# Mutating a nanobody against a PTS EIIA type-4 domain-containing protein

The target is a PTS EIIA type-4 domain-containing protein from Erysipelotrichales.

Target sequence: MRRLVIASHERMAEGVKNTLDFITNSSFSVYAVNAYTTQIPLENQLQSVFEEFETEDEIVILTDMLTGSVNQACIPYRNDHVFLMTGFNIPAALEILLYPQDKKLSEKELLRIVETARAQLQLVVSTEELEDE

Starting nanobody, numbered sequentially along the chain: QVQLQESGGGLVQAGGSLRLSCAASGNTFRVLVMGWYRQAPGKEREFVAGIALFGSAYYADSVKGRFTISRDNAKNTVYLQMNSLKPEDTAVYYCAVGSILSKKSADSYDYWGQGTQVTVSS

The two are predicted to dock like this:
Amino acid sequence: MRRLVIASHERMAEGVKNTLDFITNSSFSVYAVNAYTTQIPLENQLQSVFEEFETEDEIVILTDMLTGSVNQACIPYRNDHVFLMTGFNIPAALEILLYPQDKKLSEKELLRIVETARAQLQLVVSTEELEDE
Amino acid sequence: QVQLQESGGGLVQAGGSLRLSCAASGNTFRVLVMGWYRQAPGKEREFVAGIALFGSAYYADSVKGRFTISRDNAKNTVYLQMNSLKPEDTAVYYCAVGSILSKKSADSYDYWGQGTQVTVSS
């Protein structure tokens, strides 16, 4: 099963999880780790989440920022079926969830998703493009 | 709740091109993936191409390099540009939309179009 783990300082992760669940009608396995919101150490929060996963699960961890304790705590989890992406946006998260369910994730495919997601971070400069939303 | 309108099929000689379109209307809020399947007489429906919400595209090996999928989210429309067509591409092409993209499982799509015939003569 494909699992998305969102880890952030504060409740950003919860907000992103709620947004993804809303957009996708809760069709995907999404977990939120809100670091520094309780007395539970971050490493224990992560451990509790990963204990729910099966060996065959594909895991993508999304962290809020590259330089920081949250991302550092996630690095040891990386392996051949656990991937770490940092500085994400909603398009990155959605494209990971929408990646074909019967196709195996890989670093190559996730790098393509990063490129797609980076293209969605834009300064809006033309009024003709603002009709929808 | 979602209606799909396919267009662009027809008869074309081998080596030619066609462009398929499929417009989604109705309650399109959760149309996250769009794709194309095809079915030749006596064969099972097979995946052709799929595209995720922000443009990540996926192809069956048999069409890779010849077909291009794209989408226009403002119009809720998916396109399939089919180049270098072969007689083996002859089939009814179905538009499919939903929340899950699967290359093998047609059952993962929520809504299907009625199909448009593509015939490639030798």

All structures and effects on binding described here are computed, not measured.

## Trial 1: L101F

L101F, in CDR3, is expected to enhance affinity. Like the leucine, the phenylalanine rests against target P100 and shares a backbone hydrogen bond with target Q101, while binder I100 shifts from target F28 to S27. Aromatic rings stack well on proline, which may explain the gain. This design becomes the parent, the best so far and the basis for the next trial.

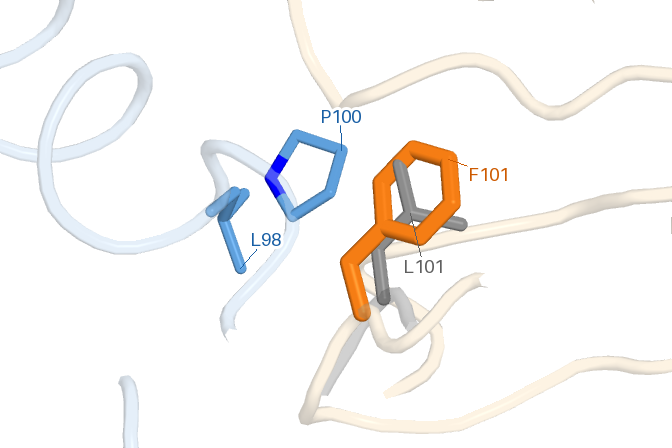
L101F near target L98 and P100, with the old side chain in gray, the new one in orange and target residues in blue. These views use one predicted model apiece and draw its polar contacts as dashes; a bond that most other predictions lack is treated as absent in the text.

## Trial 2: S99V and K104G

With S99V and K104G in CDR3, computed binding goes up. The serine only grazes target F28 and L98, whereas valine settles against T24 and F28, and binder I100 regains its contact with F28. Glycine gives up the lysine's packing on target D102 but keeps the backbone hydrogen bond. Better nonpolar packing at 99 is a plausible cause, though neither mutation is tested alone. Both are kept.

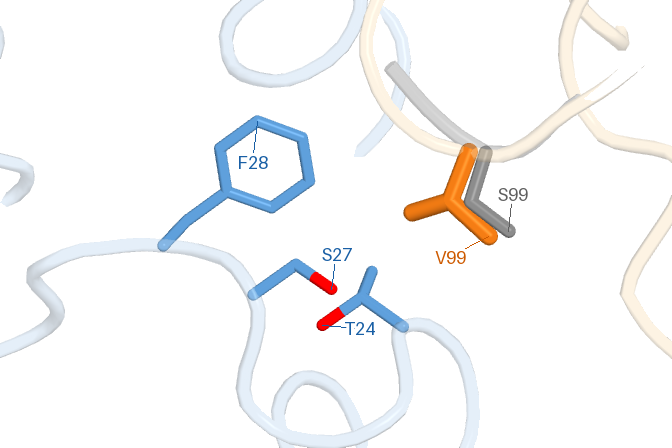
S99V beside target T24, S27 and F28.

## Trial 3: K103I, S105N and S108A

The CDR3 combination K103I, S105N and S108A ranks better than the parent. The binder's lysine at 103 sits close to the target's own K103, and isoleucine removes this pairing of like charges while still touching target P100 and bonding through its backbone to D102. Position 105 only brushes D102 with either residue, and 108 has no lasting target contact. Relief of repulsion is the likeliest explanation, but all three mutations go forward together.

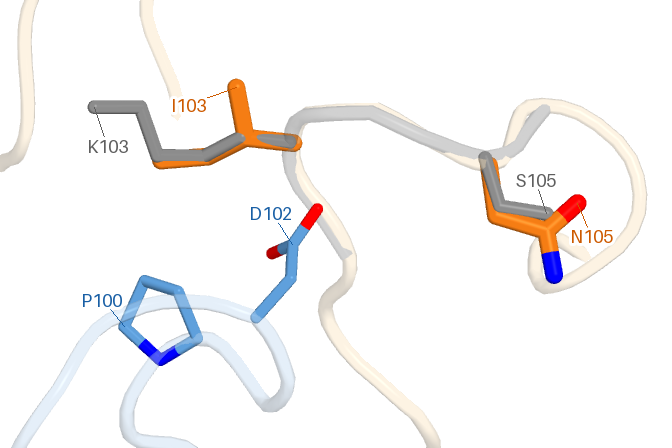
K103I and S105N with target P100 and D102.

## Trial 4: R30N, S56N and Y109W

Together, R30N, S56N and Y109W are expected to help. In CDR2, asparagine 56 keeps the serine's hydrogen bonds to target E95, adds one to T116, and lies against E95, I113 and T116. Binder Y58 also picks up target K103.

In CDR1, asparagine 30 retains the arginine's hydrogen bond to the backbone of target I23 but no longer reaches F22 or N25. Position 109 in CDR3 has no steady contact before or after. Which mutation produces the gain is unresolved, and the trio enters the new parent.

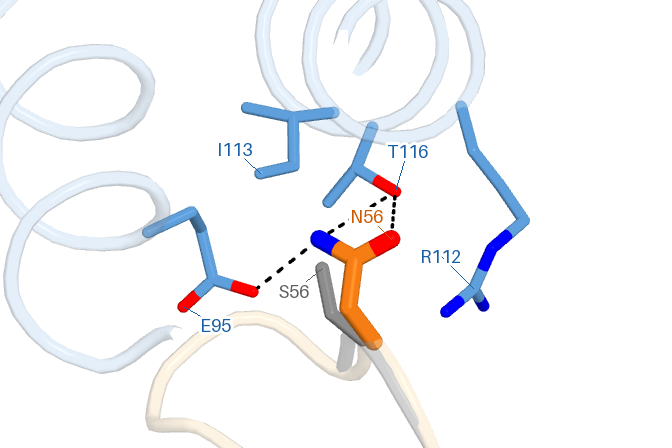
S56N among target E95, R112, I113 and T116.

## Trial 5: L32I

L32I, in CDR1, is expected to reduce affinity. Leucine bridges target I23, T24 and L98, but isoleucine reaches only L98. Binder N30 also loses its hydrogen bond to target I23, and binder Y58 leaves target K103. The two isomers are similarly hydrophobic, so shape probably matters here: isoleucine branches closer to the backbone. The parent keeps L32.

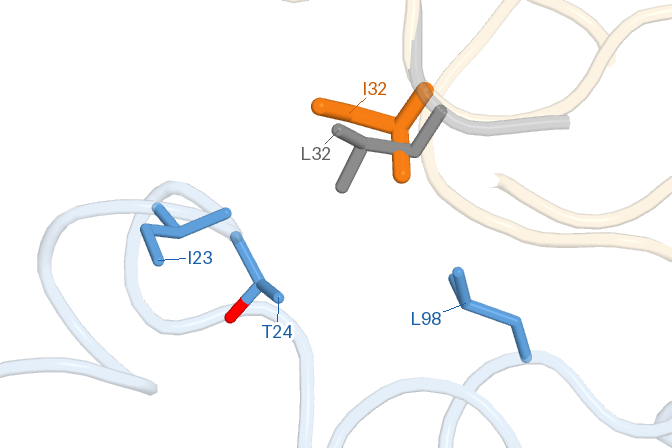
L32I with target I23, T24 and L98.

## Trial 6: N30R, N56S and G104S

Combining N30R, N56S and G104S leaves computed binding about the same. Arginine 30 recovers its contacts with target F22 and N25, while serine 56 holds E95 but lets go of I113 and T116. Serine 104 adds a side-chain hydrogen bond to target D102. Gains and losses may cancel, or these contacts may matter little, so the tie cautions against crediting N56 for trial 4. The parent stands.

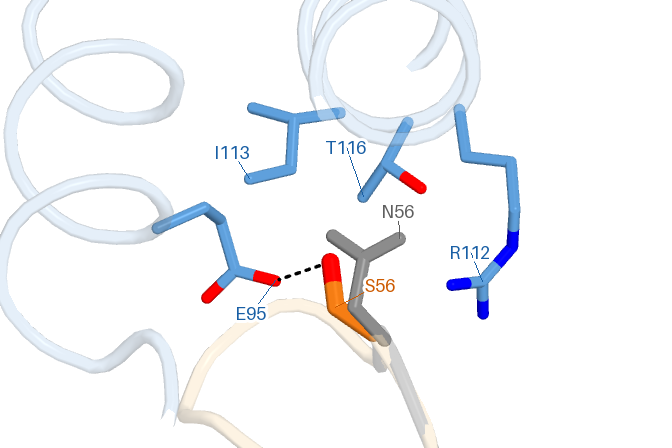
N56S with target E95, R112, I113 and T116.

## Trial 7: N56Y and Y58F

The CDR2 pair N56Y and Y58F ranks far worse, and the binder can no longer be placed reliably on the target. In the parent, N56 fits against target E95, I113 and T116, and Y58 lies on target Y99, P100 and K103. A tyrosine at 56 may be too bulky, and phenylalanine at 58 lacks a hydroxyl that could suit its charged surroundings. Either might be responsible, and both are dropped.

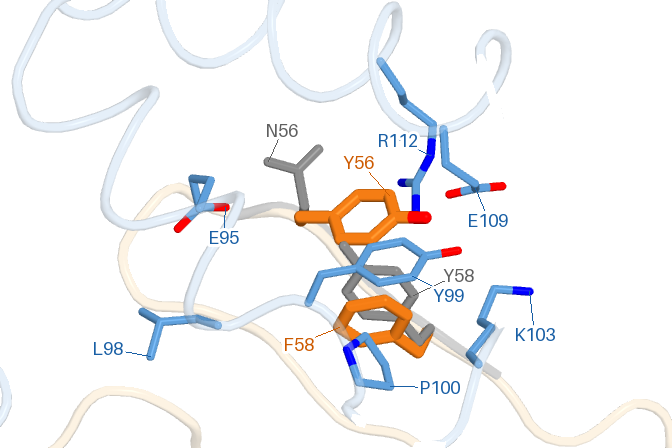
N56Y and Y58F laid onto the parent's pose, near target E95, Y99, P100, K103 and R112.

## Trial 8: L53Y, F101Y and I103T

When L53Y, F101Y and I103T are introduced, computed binding falls steeply and no dependable pose emerges. The parent's L53, in CDR2, bonds through its backbone to target E95, while F101 and I103 both cover target P100. The mutations put a larger residue at 53 and add hydroxyl groups around the proline, which could disturb either patch. The cause cannot be singled out, and the parent is retained.

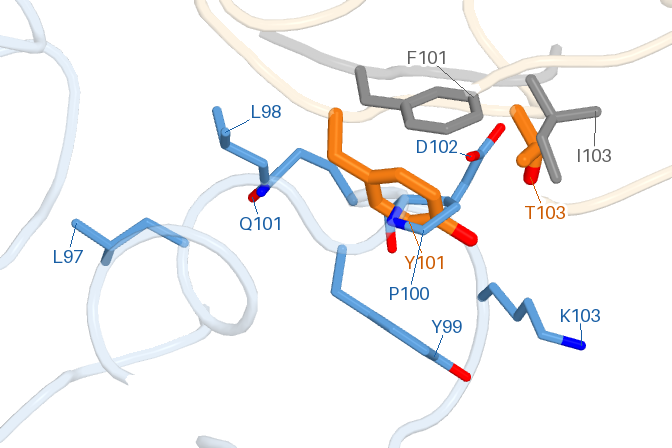
F101Y and I103T laid onto the parent's pose, around target P100, Q101, D102 and K103.

## Trial 9: A52F

A52F, in CDR2, is expected to hurt badly. Alanine touches only target L98, whereas phenylalanine spreads across E95, L98, Y99 and P100, and binder I103 gains a contact with target K103. However, the backbones of binder residues 53, 54 and 56 all lose their hydrogen bonds to target E95.

The ring probably wedges CDR2 away from this glutamate, so the extra packing comes at the cost of a well-organized polar interaction. Alanine stays.

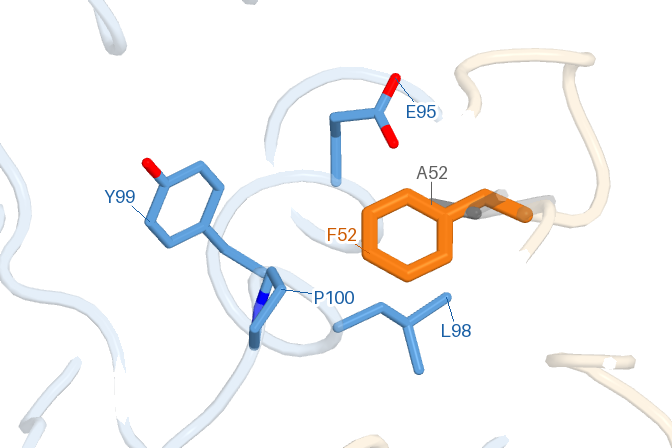
A52F against target E95, L98, Y99 and P100.

## Trial 10: F29I and L32F

F29I and L32F, both in CDR1, make computed binding go down. The parent's F29 leans on target F22 and I23, but isoleucine finds no stable contact. Phenylalanine 32 keeps target I23 and L98 and misses T24. Binder V99 also loses T24, and binder N30 loses its bond to I23. As in trial 5, a hydrophobic swap seems to loosen CDR1, although here the two effects cannot be separated. Neither mutation is kept.

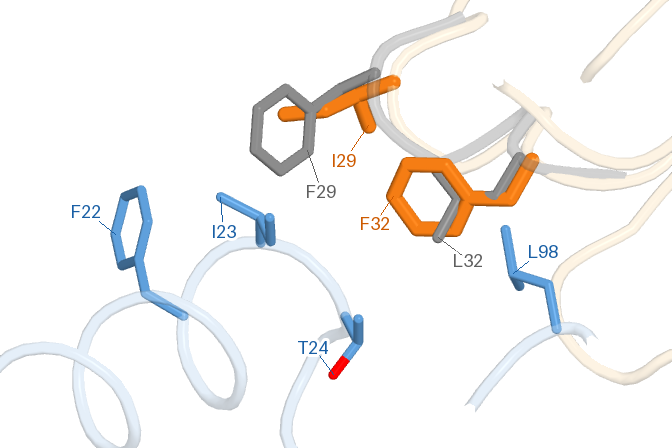
L32F and F29I with target F22, I23, T24 and L98.

## Trial 11: L53V and V99D

A design carrying L53V and V99D is expected to have much lower affinity. Valine 53 preserves the backbone hydrogen bond to target E95. Aspartate 99, however, only skims target T24, S27, F28 and L98, where valine sits firmly on T24 and F28. Binder N30, Y58 and I100 lose contacts with target I23, K103 and F28, respectively. A charge in this largely nonpolar spot is the more likely culprit, though L53V may contribute. The parent is unchanged.

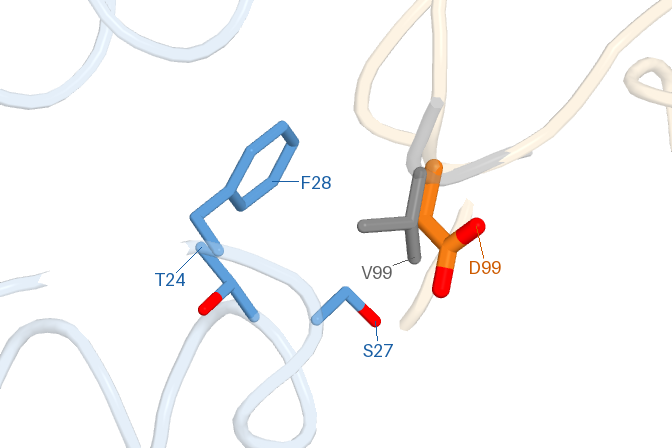
V99D beside target T24, S27 and F28.

## Trial 12: G104H

G104H, in CDR3, ranks about level with the parent. Histidine makes the same backbone hydrogen bond to target D102 as glycine and adds nothing else. Lysine and serine also keep that bond, suggesting that this position works mainly through its backbone. Glycine remains.

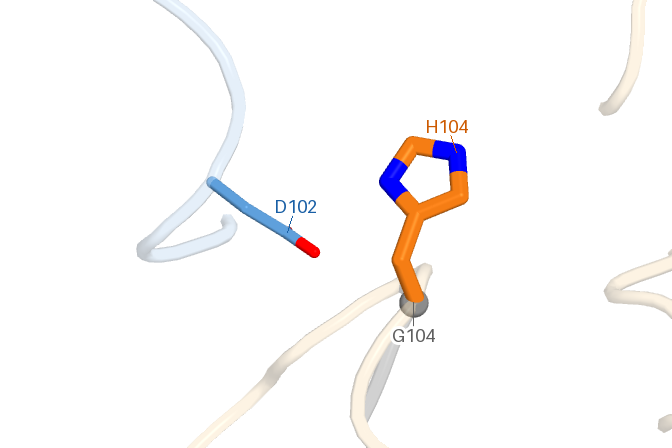
G104H next to target D102.

## Trial 13: F54L, Y58F and I103N

F54L, Y58F and I103N are expected to hurt severely, leaving the binder's placement uncertain. In the parent, the F54 ring of CDR2 nestles among target P91, L94, E95 and Q120, a site that leucine may fill less well. Position 58 again loses its hydroxyl, and asparagine 103 puts a polar group by target P100. Any of these could contribute, and the set is discarded.

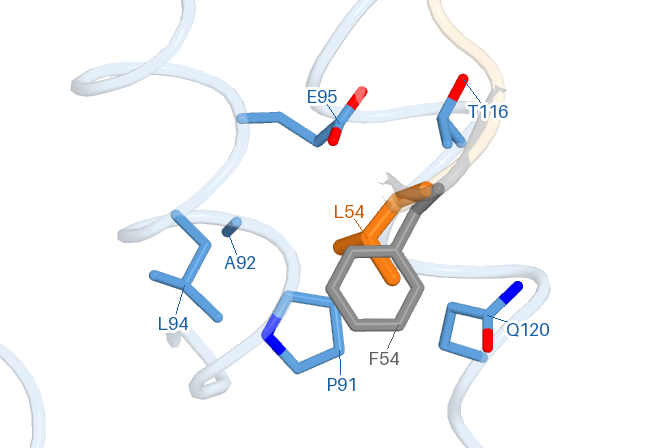
F54L laid onto the parent's pose, among target P91, L94, E95 and Q120.

## Trial 14: Y58R

With Y58R alone, computed binding drops sharply and there is no trustworthy pose. The tyrosine offers a flat ring to target Y99, P100 and K103. Arginine removes that ring and may bring a positive charge near target K103 and R112. This single mutation shows that the prediction is sensitive to position 58, although shape and charge remain entangled. The parent keeps Y58.

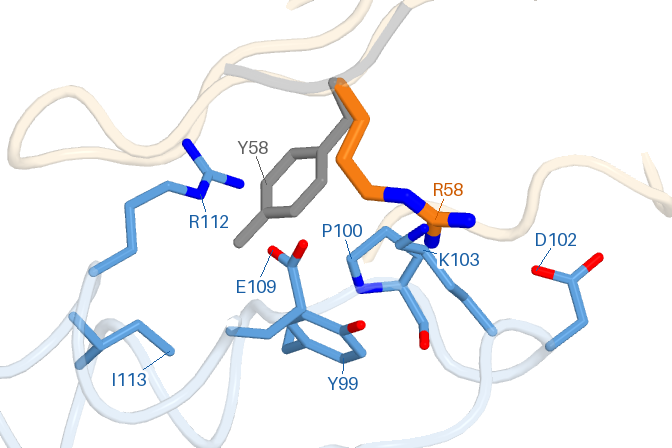
Y58R laid onto the parent's pose, near target Y99, P100, K103 and R112.

## Trial 15: L32W, F54R and S102R

The variant with L32W, F54R and S102R ranks far below the parent, with no convincing bound arrangement. Tryptophan may crowd the leucine's place between target I23, T24 and L98, and arginine 54 brings charge to the site by target P91 and L94. Arginine 102 replaces a small hydrogen-bond partner of target D102, and any attraction to that aspartate does not rescue the combination. None is carried forward.

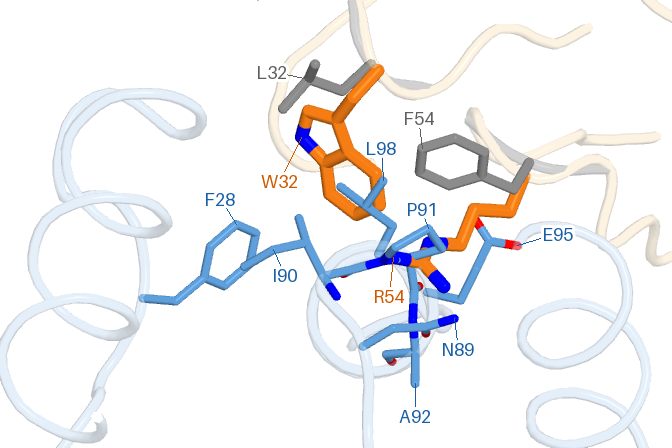
F54R and L32W laid onto the parent's pose, with target F28, P91, E95 and L98.

## Trial 16: Y58V, F101T and S102N

Y58V, F101T and S102N are expected to reduce affinity greatly, and the complex is again poorly defined. Both binder rings that contact target P100 give way to small branched side chains, and the serine bonded to target D102 becomes a larger amide. Lost packing on the proline is a reasonable guess, but no mutation is isolated. The parent carries on.

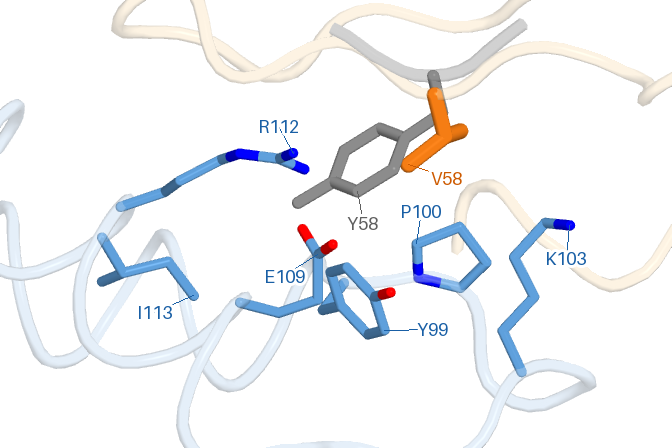
Y58V with target Y99, P100, K103 and R112.

## Trial 17: T28I, N56S and S102T

For T28I, N56S and S102T, computed binding goes down a long way. Binder position 28, in CDR1, has no steady contact with either residue. Serine 56 keeps target E95 but loses I113 and T116, and threonine 102 touches target D102 without the serine's hydrogen bond. Binder Y58 also loses target K103, and binder I100 loses target S27.

N56S is also part of the tie in trial 6, so it may not account for this drop. The lost bond at 102 is a candidate, but the contacts do not fully explain so large an effect. The parent is kept.

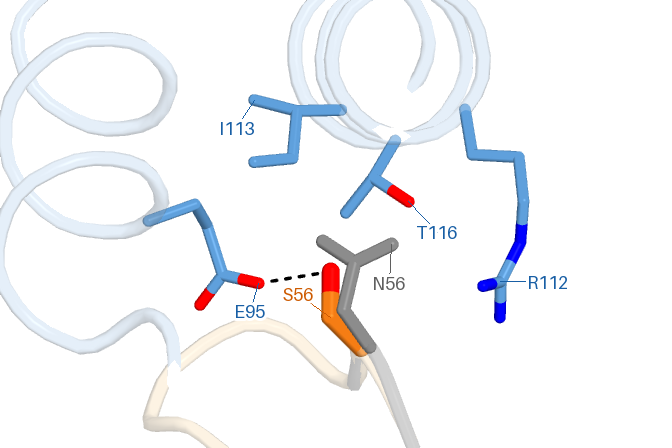
N56S near target E95, R112, I113 and T116.

## The final design

The best design is the one from trial 4, which ranks far above the start and has a confidently predicted interface. It carries R30N, S56N, S99V, L101F, K103I, K104G, S105N, S108A and Y109W.

Final sequence: QVQLQESGGGLVQAGGSLRLSCAASGNTFNVLVMGWYRQAPGKEREFVAGIALFGNAYYADSVKGRFTISRDNAKNTVYLQMNSLKPEDTAVYYCAVGVIFSIGNADAWDYWGQGTQVTVSS

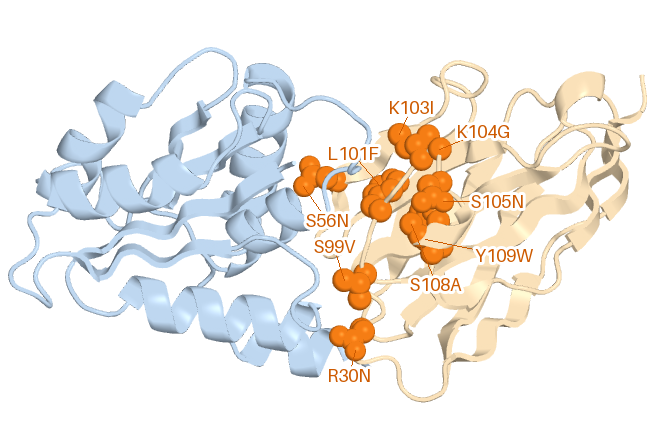
The final complex, with the target in pale blue, the binder in pale orange and side chains that differ from the start as orange spheres.

## What this target wants from a binder

The predictions favor a CDR2 that wraps target E95 with backbone hydrogen bonds from 53, 54 and 56. That fit goes with a small alanine at 52, phenylalanine at 54 against target P91 and L94, and a compact polar residue at 56.

Along the target loop from Y99 to K103, they favor binder Y58, F101 and an uncharged, hydrophobic I103 around the proline. The CDR3 backbone bonds to target Q101 and D102, with binder S102 adding a side-chain bond to the aspartate. Position 104 appears tolerant.

On the target patch formed by F22, I23, T24, F28 and L98, the preferred binder residues are nonpolar and closely fitted: F29, L32, V33 and V99.

The clearest things to avoid, each tested alone, are a bulky ring at 52, arginine at 58 and isoleucine at 32. Combined mutations also argue, less firmly, against charge at 54 or 99, lysine at 103, and replacing S102.